Biochemist: A lone histidine sits among the helices that form this site. The target is an Hpt domain-containing protein from Roseobacteraceae, and the binder is a nanobody, numbered sequentially along its chain.

The target sequence is: MIDWNRVKILRTELGAENFADVVGLFLDEMETELPKLPHADTQSELVDLLHFLKGGALNLGFAEFSELCRDGETKATGHGPQDVNIRQIVASYHQSRACFVDGLDKIDTD

The starting nanobody is: QVQLQESGGGLVQAGGSLRLSCAASGRTSILFDMGWFRQAPGKEREFVAAIKTFVDKTYDADSVKGRFAISRDNAKNTVYLQMNSLKPEDTAVYYCAAFIYYEPYLTAENADYWGQGTQVTVSS

Predicted structure:
């Protein structure tokens, strides 16, 4: 669900102080955009939302959620928005966030 | 959405200097890297230089090392490319690119947003 090696790499690249700021920023941005998924009216809007969520979540190691966003982006582009399982994507985000927050303290023990 | 607008291109004699600007607007807070690619006629886009948004770390291609310098003004959401000691082989359209996802090696395929490009022509 969470790629903890990616999370550790990001923390090393940013430093502990910047890492905390970036985590907060990315969670806030994704949580602003995630509720828009069920209400996306056009293929272009859905594709843009999924692309944003995929990229933002990958930085935080949300590997499963990001793959669902990538698959949804591909389906929306190729087959149309009706083939995208929005409920699964939204559920995966909340599960990933809970796992991430729970495990975050462990990477601070280096 | 993110919009990127390049400026500063033009015609310059070999050995001269130019400074390119890329102004970012929209949802810029989530951009991990910003940088420059260039494309000469008949060639693929090639990486030139990039800067990491959240720390002061820069990357440049070997072909421009020591001649080009990338910098960022965070208050203006603007990235600059200072180009010195220009050569005719630097002639290309220079594109600003922005990246949501961090990669050690930036490729054109990984860019999330592109500007429209600015022409740089270096005469011999």
């Amino acid at each position: 669900m969470i790629d903890w090696n990616r999370v550790k790499i990001l923390r090393t690249e940013l430093g502990a102080e910047n890492f905390a700021d970036v985590v907060g920023l990315f969670l806030d941005e994704m949580e602003t955009e995630l509720p828009k998924l069920p209400h996306a009216d056009t293929q272009s809007e859905l594709v843009d939302l999924l692309h944003f969520l995929k990229g933002g979540a990958l930085n935080l190691g949300f590997a499963e959620f990001s793959e669902l966003c990538r698959d949804g982006e591909t389906k929306a582009t190729g087959h149309g928005p009706q083939d995208v399982n929005i409920r699964q994507i939204v559920a995966s985000y909340h599960q990933s966030r809970a796992c991430f927050v729970d495990g975050l303290d462990k990477i601070d023990t280096d | 959405q993110v919009q990127l607008q390049e400026s500063g291109g033009g015609l310059v004699q070999a050995g001269g200097s130019l400074r390119l600007s890329c102004a970012a607007s929209g949802r810029t807070s989530i951009l991990f890297d910003m940088g420059w690619f260039r494309q000469a006629p008949g060639k693929e886009r090639e990486f030139v230089a990039a800067i990491k948004t959240f720390v002061d770390k820069t990357y440049d291609a070997d072909s421009v090392k020591g001649r080009f310098a990338i910098s960022r003004d965070n208050a203006k959401n603007t990235v600059y490319l200072q180009m010195n000691s220009l050569k005719p082989e630097d002639t290309a359209v220079y594109y600003c690119a922005a990246f949501i996802y961090y990669e050690p090696y930036l490729t054109a395929e990984n860019a999330d947003y592109w500007g429209q490009g600015t022409q740089v022509t270096v005469s011999s």

How do they meet?

Structural biologist: Every structure and binding effect we discuss is computed, with nothing measured. The binder's I30, F32, F54 and V55 cover a hydrophobic stretch that includes the target's L10, L14, V22, L25, F26 and F52. CDR3 reaches the target's G55, L58 and N59, and that histidine, H51.

Biochemist: The first trial makes I30L in CDR1 and F54I in CDR2. I30 rests against the target's E29 and F52, and F54 against V22, L25 and F26. What happens?

Structural biologist: Predicted binding is reduced relative to the start. No reliable pose emerges, so contacts cannot explain the loss.

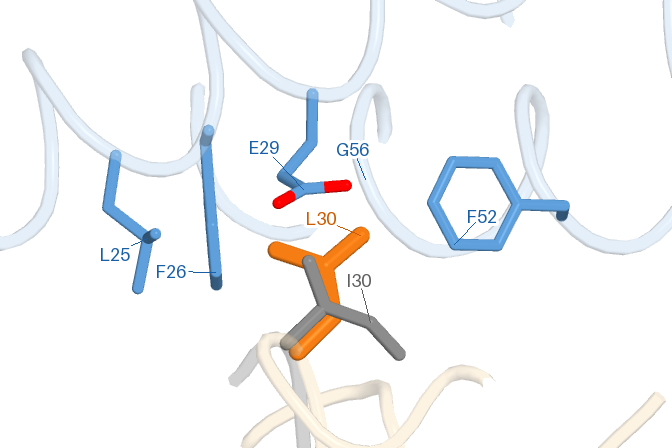
I30L is shown with the old side chain gray, the new one orange, and target residues including E29 and F52 blue. In every panel, a dashed line is a polar contact in that particular model; only those that persist from model to model count as bonds in the text.

Biochemist: What about S29H with D112H? S29 in CDR1 hydrogen-bonds to the target's E29, and D112 in CDR3 to H51.

Structural biologist: The pair is predicted to be harmful. The binder's placement is uncertain, though disturbing either hydrogen bond could contribute.

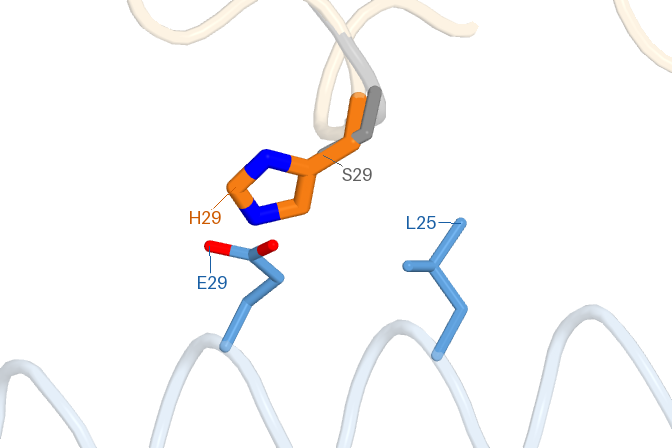
S29H is overlaid on the earlier pose beside target L25 and E29.

Biochemist: And Y101Q with Y102S, in CDR3? Y101 contacts the target's R6, L58 and N59. Y102 hydrogen-bonds to E13 and makes a backbone hydrogen bond with N59.

Structural biologist: This is predicted to be damaging, with no dependable pose. Losing both rings may remove useful packing, but their roles cannot be separated here.

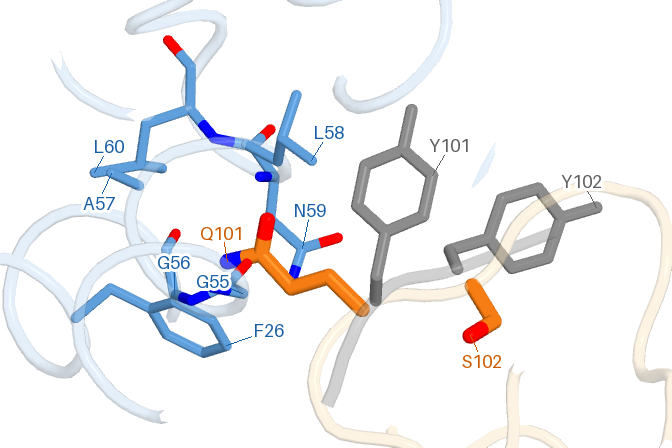
Y101Q and Y102S are overlaid on the earlier pose near target G55, L58 and N59.

Biochemist: Next come I100L and Y101V. Beside that same Y101, I100 lies against the target's G55 and forms a backbone hydrogen bond with N59.

Structural biologist: Predicted binding is greatly improved, and both changes enter the running best. L100 keeps those contacts and adds the target's H51. V101 gives up R6 and N59 to sit against G55 and L58, while the binder's I30 gains L25. Glycine leaves the helix surface exposed, so a compact valine may fit closely there, although either change could carry the gain.

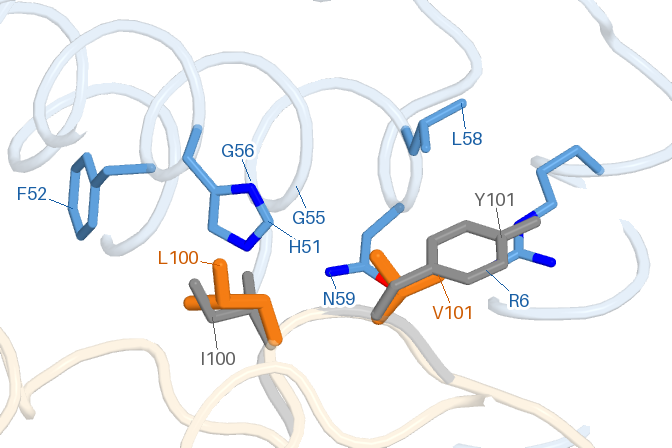
I100L and Y101V appear with target H51, G55, L58 and N59.

Biochemist: From there, what do F54Y and V101T do? Each introduces a hydroxyl, one by the target's V22, L25 and F26, the other by G55 and L58.

Structural biologist: Together they are predicted to be harmful. Y54 adds the target's L14, T101 hydrogen-bonds to the G55 backbone, and the binder's K52 gains a salt bridge to E13, but I30 loses L25. Burying polar groups may cost more than the new contacts repay.

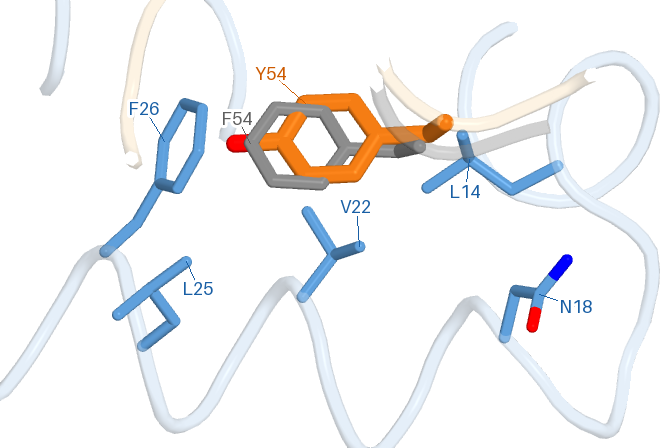
F54Y is shown among target L14, V22, L25 and F26.

Biochemist: How about R27G with D112G? R27 in CDR1 lies against the target's F52 and forms a salt bridge with E33, though near the like-charged K36. D112 bonds to H51.

Structural biologist: Predicted binding is sharply reduced, and the complex cannot be placed reliably. Glycines remove both side chains and may also loosen the loops.

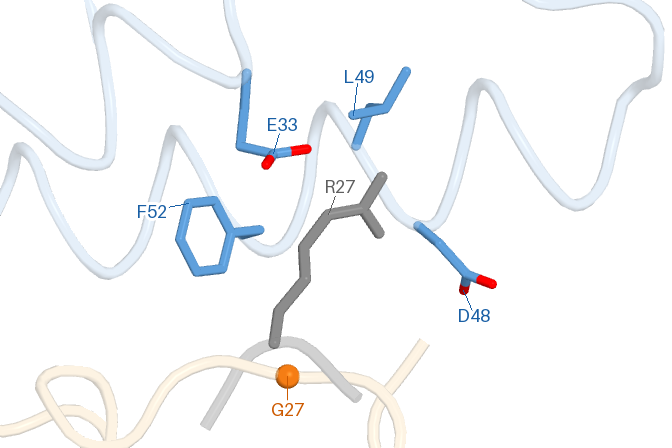
R27G is overlaid on the earlier pose near target E33, D48 and F52.

Biochemist: Then S29R with L100Q? S29 bonds to the target's E29, while L100 touches H51 and G55.

Structural biologist: The pair is predicted to be tolerated, about level with the running best, which stays. R29 forms a salt bridge with E29 and touches L25. Q100 keeps G55 and N59 and bonds to the F52 backbone, but loses H51. The changes could be individually neutral or could offset each other.

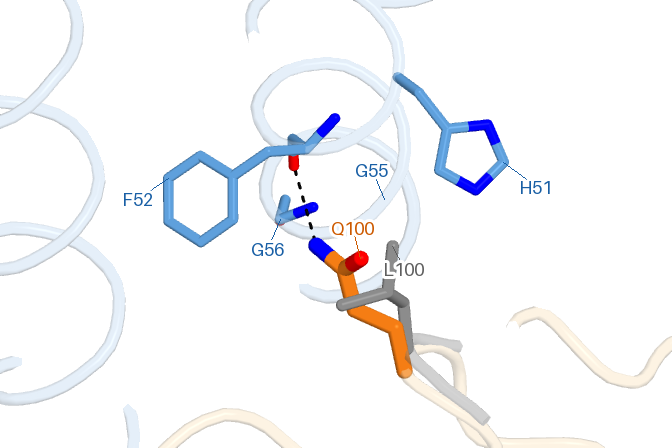
L100Q appears beside target H51, F52 and G55.

Biochemist: What of Y113E alone? This CDR3 tyrosine only grazes the target's H51.

Structural biologist: It is predicted to be damaging. E113 also just brushes H51, but the binder's D112 loses its hydrogen bond there. An adjacent negative charge may unsettle the aspartate, so even a peripheral position can matter.

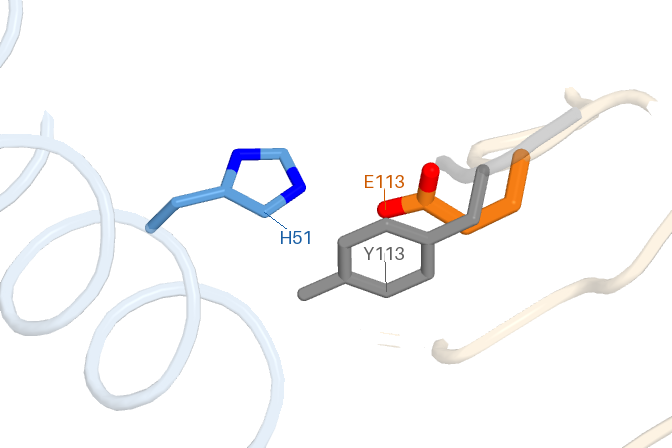
Y113E is shown with target H51.

Biochemist: And V101H, where valine sits against the target's G55 and L58?

Structural biologist: Predicted binding is reduced. H101 keeps L58 but loses G55, and the binder's I30 loses L25. A larger, more polar ring probably fits this surface less closely.

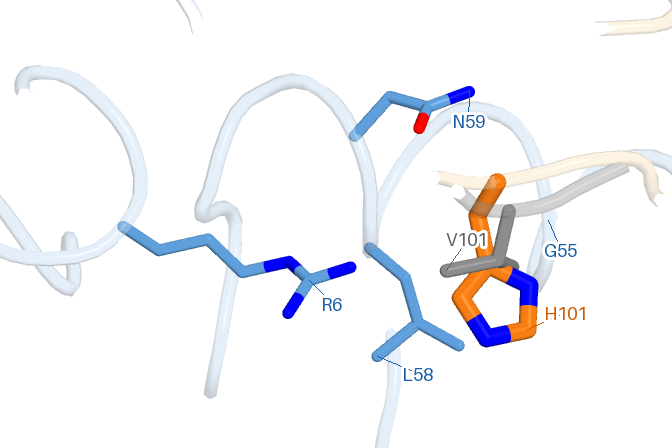
V101H appears near target R6, G55, L58 and N59.

Biochemist: Next are R27K and Y102G. R27 engages the target's E33 and F52. Y102 packs and bonds with E13, with backbone hydrogen bonds to R6 and N59.

Structural biologist: That is predicted to be very harmful, and no trustworthy pose results. Lysine preserves the charge, so I suspect the lost tyrosine, but arginine's shape may matter too.

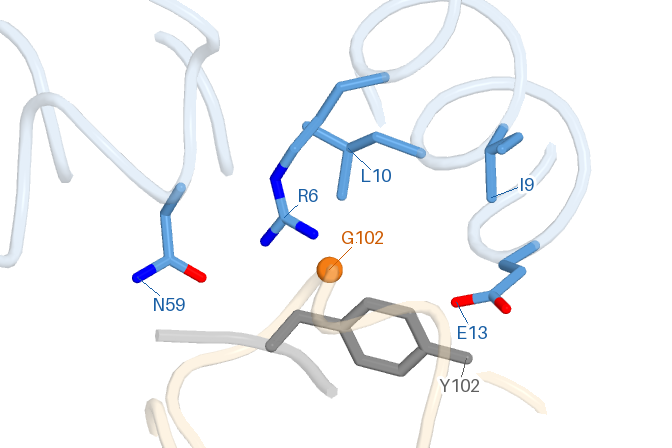
Y102G is shown with target R6, I9, E13 and N59.

Biochemist: What about S29K with I30Y? S29 bonds to the target's E29, and I30 nestles among L25, F26, E29 and F52.

Structural biologist: The combination is predicted to be damaging. Y30 keeps those neighbours and adds a hydrogen bond to E29, while K29 scarcely reaches L25. The bulky ring may shift how the loop meets E29.

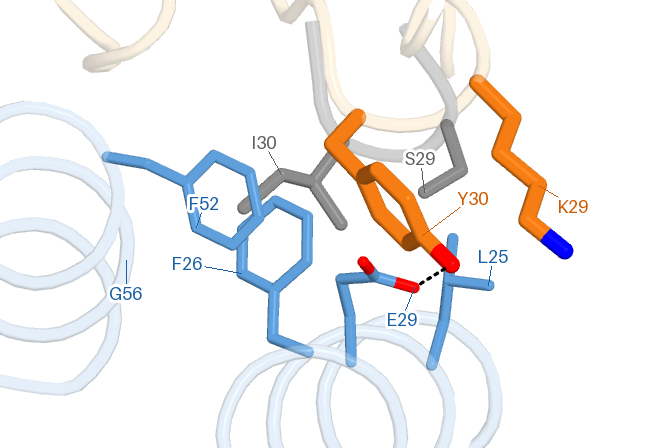
I30Y and S29K appear with target L25, F26, E29 and F52.

Biochemist: Suppose I30Y, in that same niche, comes with R27V, replacing the arginine on the target's E33 and F52?

Structural biologist: Predicted binding is again reduced. V27 has no salt bridge and only skims E29 and F52, while Y30 contacts just L25 and E29. Lost charge pairing and poorer packing could both contribute.

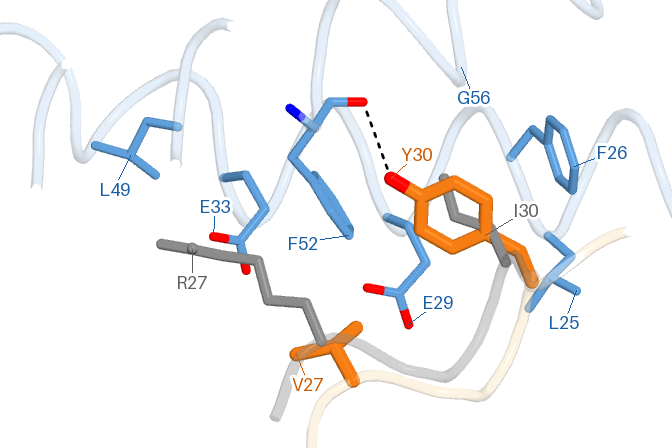
I30Y and R27V are shown near target L25, E29, E33 and F52.

Biochemist: And V101Y with Y113L? V101 lies on the target's G55 and L58, and Y113 lightly touches H51.

Structural biologist: They are predicted to be severely damaging, leaving the pose unresolved. That fits a preference for valine at 101, though Y113L may share the blame.

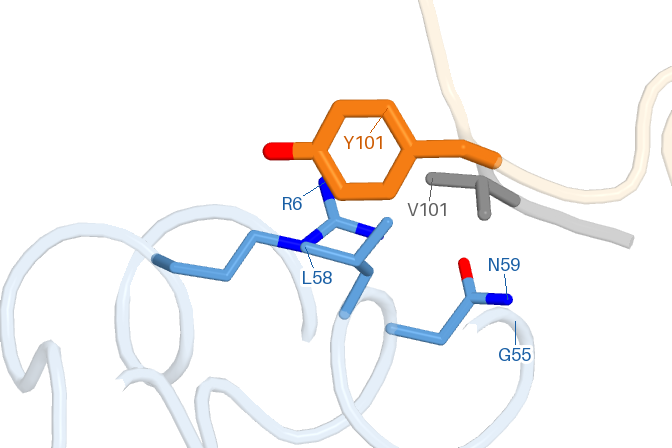
V101Y appears beside target R6, G55, L58 and N59.

Biochemist: What does S29K do alone, replacing the serine bonded to the target's E29?

Structural biologist: It is predicted to be helpful and joins the running best. K29 forms a salt bridge with E29 and lies along L25, and the binder's F54 gains L14. Lysine plausibly suits both neighbours, with a charged tip on a hydrocarbon stem, as arginine also appears to. This points to I30Y as the liability in the earlier pairing with S29K.

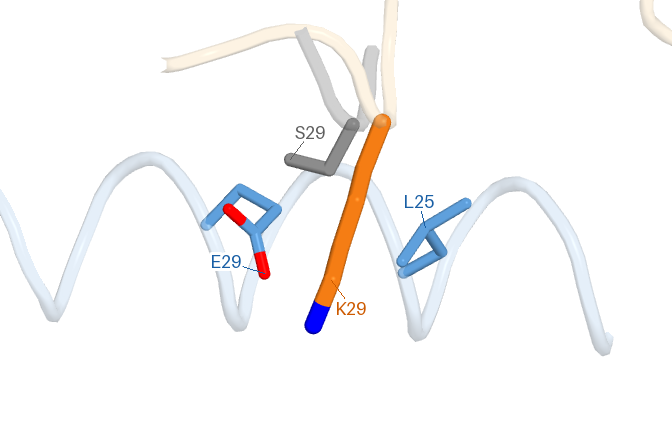
S29K is shown with target L25 and E29.

Biochemist: How does D112W fare? The aspartate touches and hydrogen-bonds to the target's H51.

Structural biologist: Predicted binding is greatly reduced. There is no reliable pose to inspect, but a large indole is unlikely to reproduce a small carboxylate's bond to histidine.

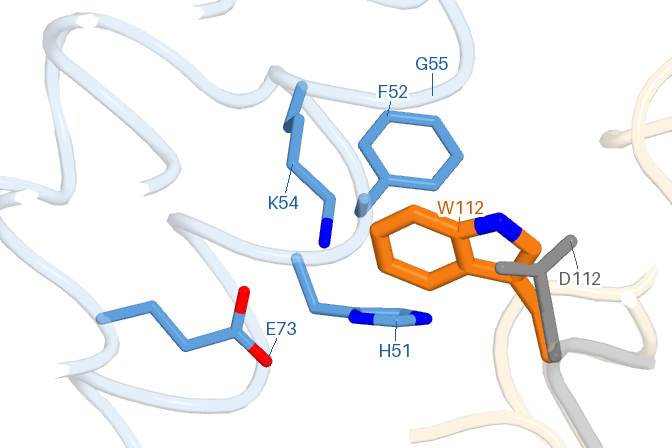
D112W is overlaid on the earlier pose near target H51, F52 and K54.

Biochemist: And I30T with K52R? I30 contacts the target's L25, F26, E29 and F52. The binder's K52, in CDR2, forms a salt bridge with E13.

Structural biologist: The pair is predicted to be advantageous, and both changes are kept. T30 touches only F26 and E29, while R52 keeps the salt bridge and adds packing against E13. Elsewhere, Y102 gains packing on the target's R6 and R27 is no longer close to K36, although F32 loses N59 and L100 loses H51. Arginine's broad tip may engage E13 better, or threonine may let CDR1 settle, but neither is tested alone.

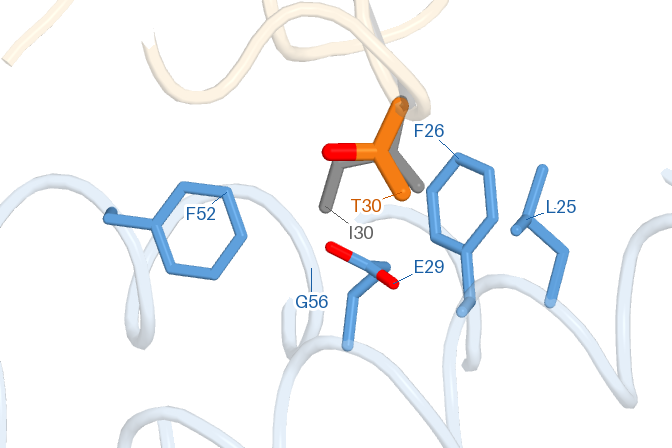
I30T appears among target L25, F26, E29 and F52.

Biochemist: Which design is best overall?

Structural biologist: The one carrying S29K, I30T, K52R, I100L and Y101V. Its predicted binding is greatly improved over the start, and its modelled interface is confident.

Its sequence is: QVQLQESGGGLVQAGGSLRLSCAASGRTKTLFDMGWFRQAPGKEREFVAAIRTFVDKTYDADSVKGRFAISRDNAKNTVYLQMNSLKPEDTAVYYCAAFLVYEPYLTAENADYWGQGTQVTVSS

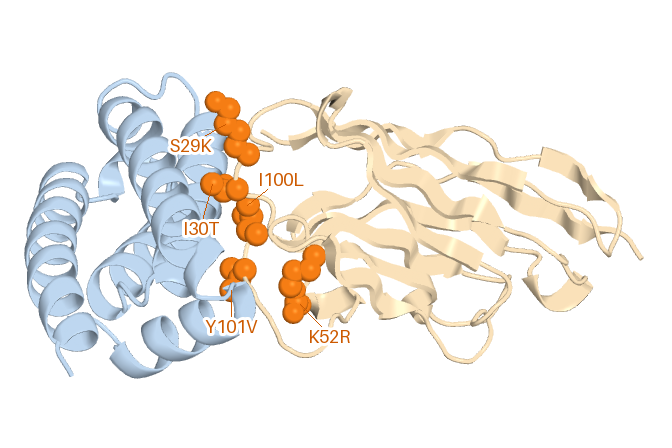
The final complex shows the target in pale blue and the binder in pale orange, with side chains that differ from the start as orange spheres.

Biochemist: So what does this target want from a binder?

Structural biologist: The predictions favor long, positive side chains facing its acidic residues: binder R27 at E33 and D48, R52 at E13, and K29 along L25 and E29, although K29's salt bridge is absent from the final model. F32, F54 and V55 cover the hydrophobic stretch, with a modest, branched residue at 30.

In CDR3, they favor leucine at 100 paired with a compact, nonpolar valine at 101 over the target's G55 and L58. They also favor keeping the backbone hydrogen bonds to N59, Y102 against E13, and D112 bonded to H51.

They argue against tyrosine at 30, rings at 101, tryptophan at 112 and glutamate at 113. Glycine at 27, 102 or 112 and added hydroxyls at 54 or 101 also look unfavorable, though that evidence comes only from paired changes.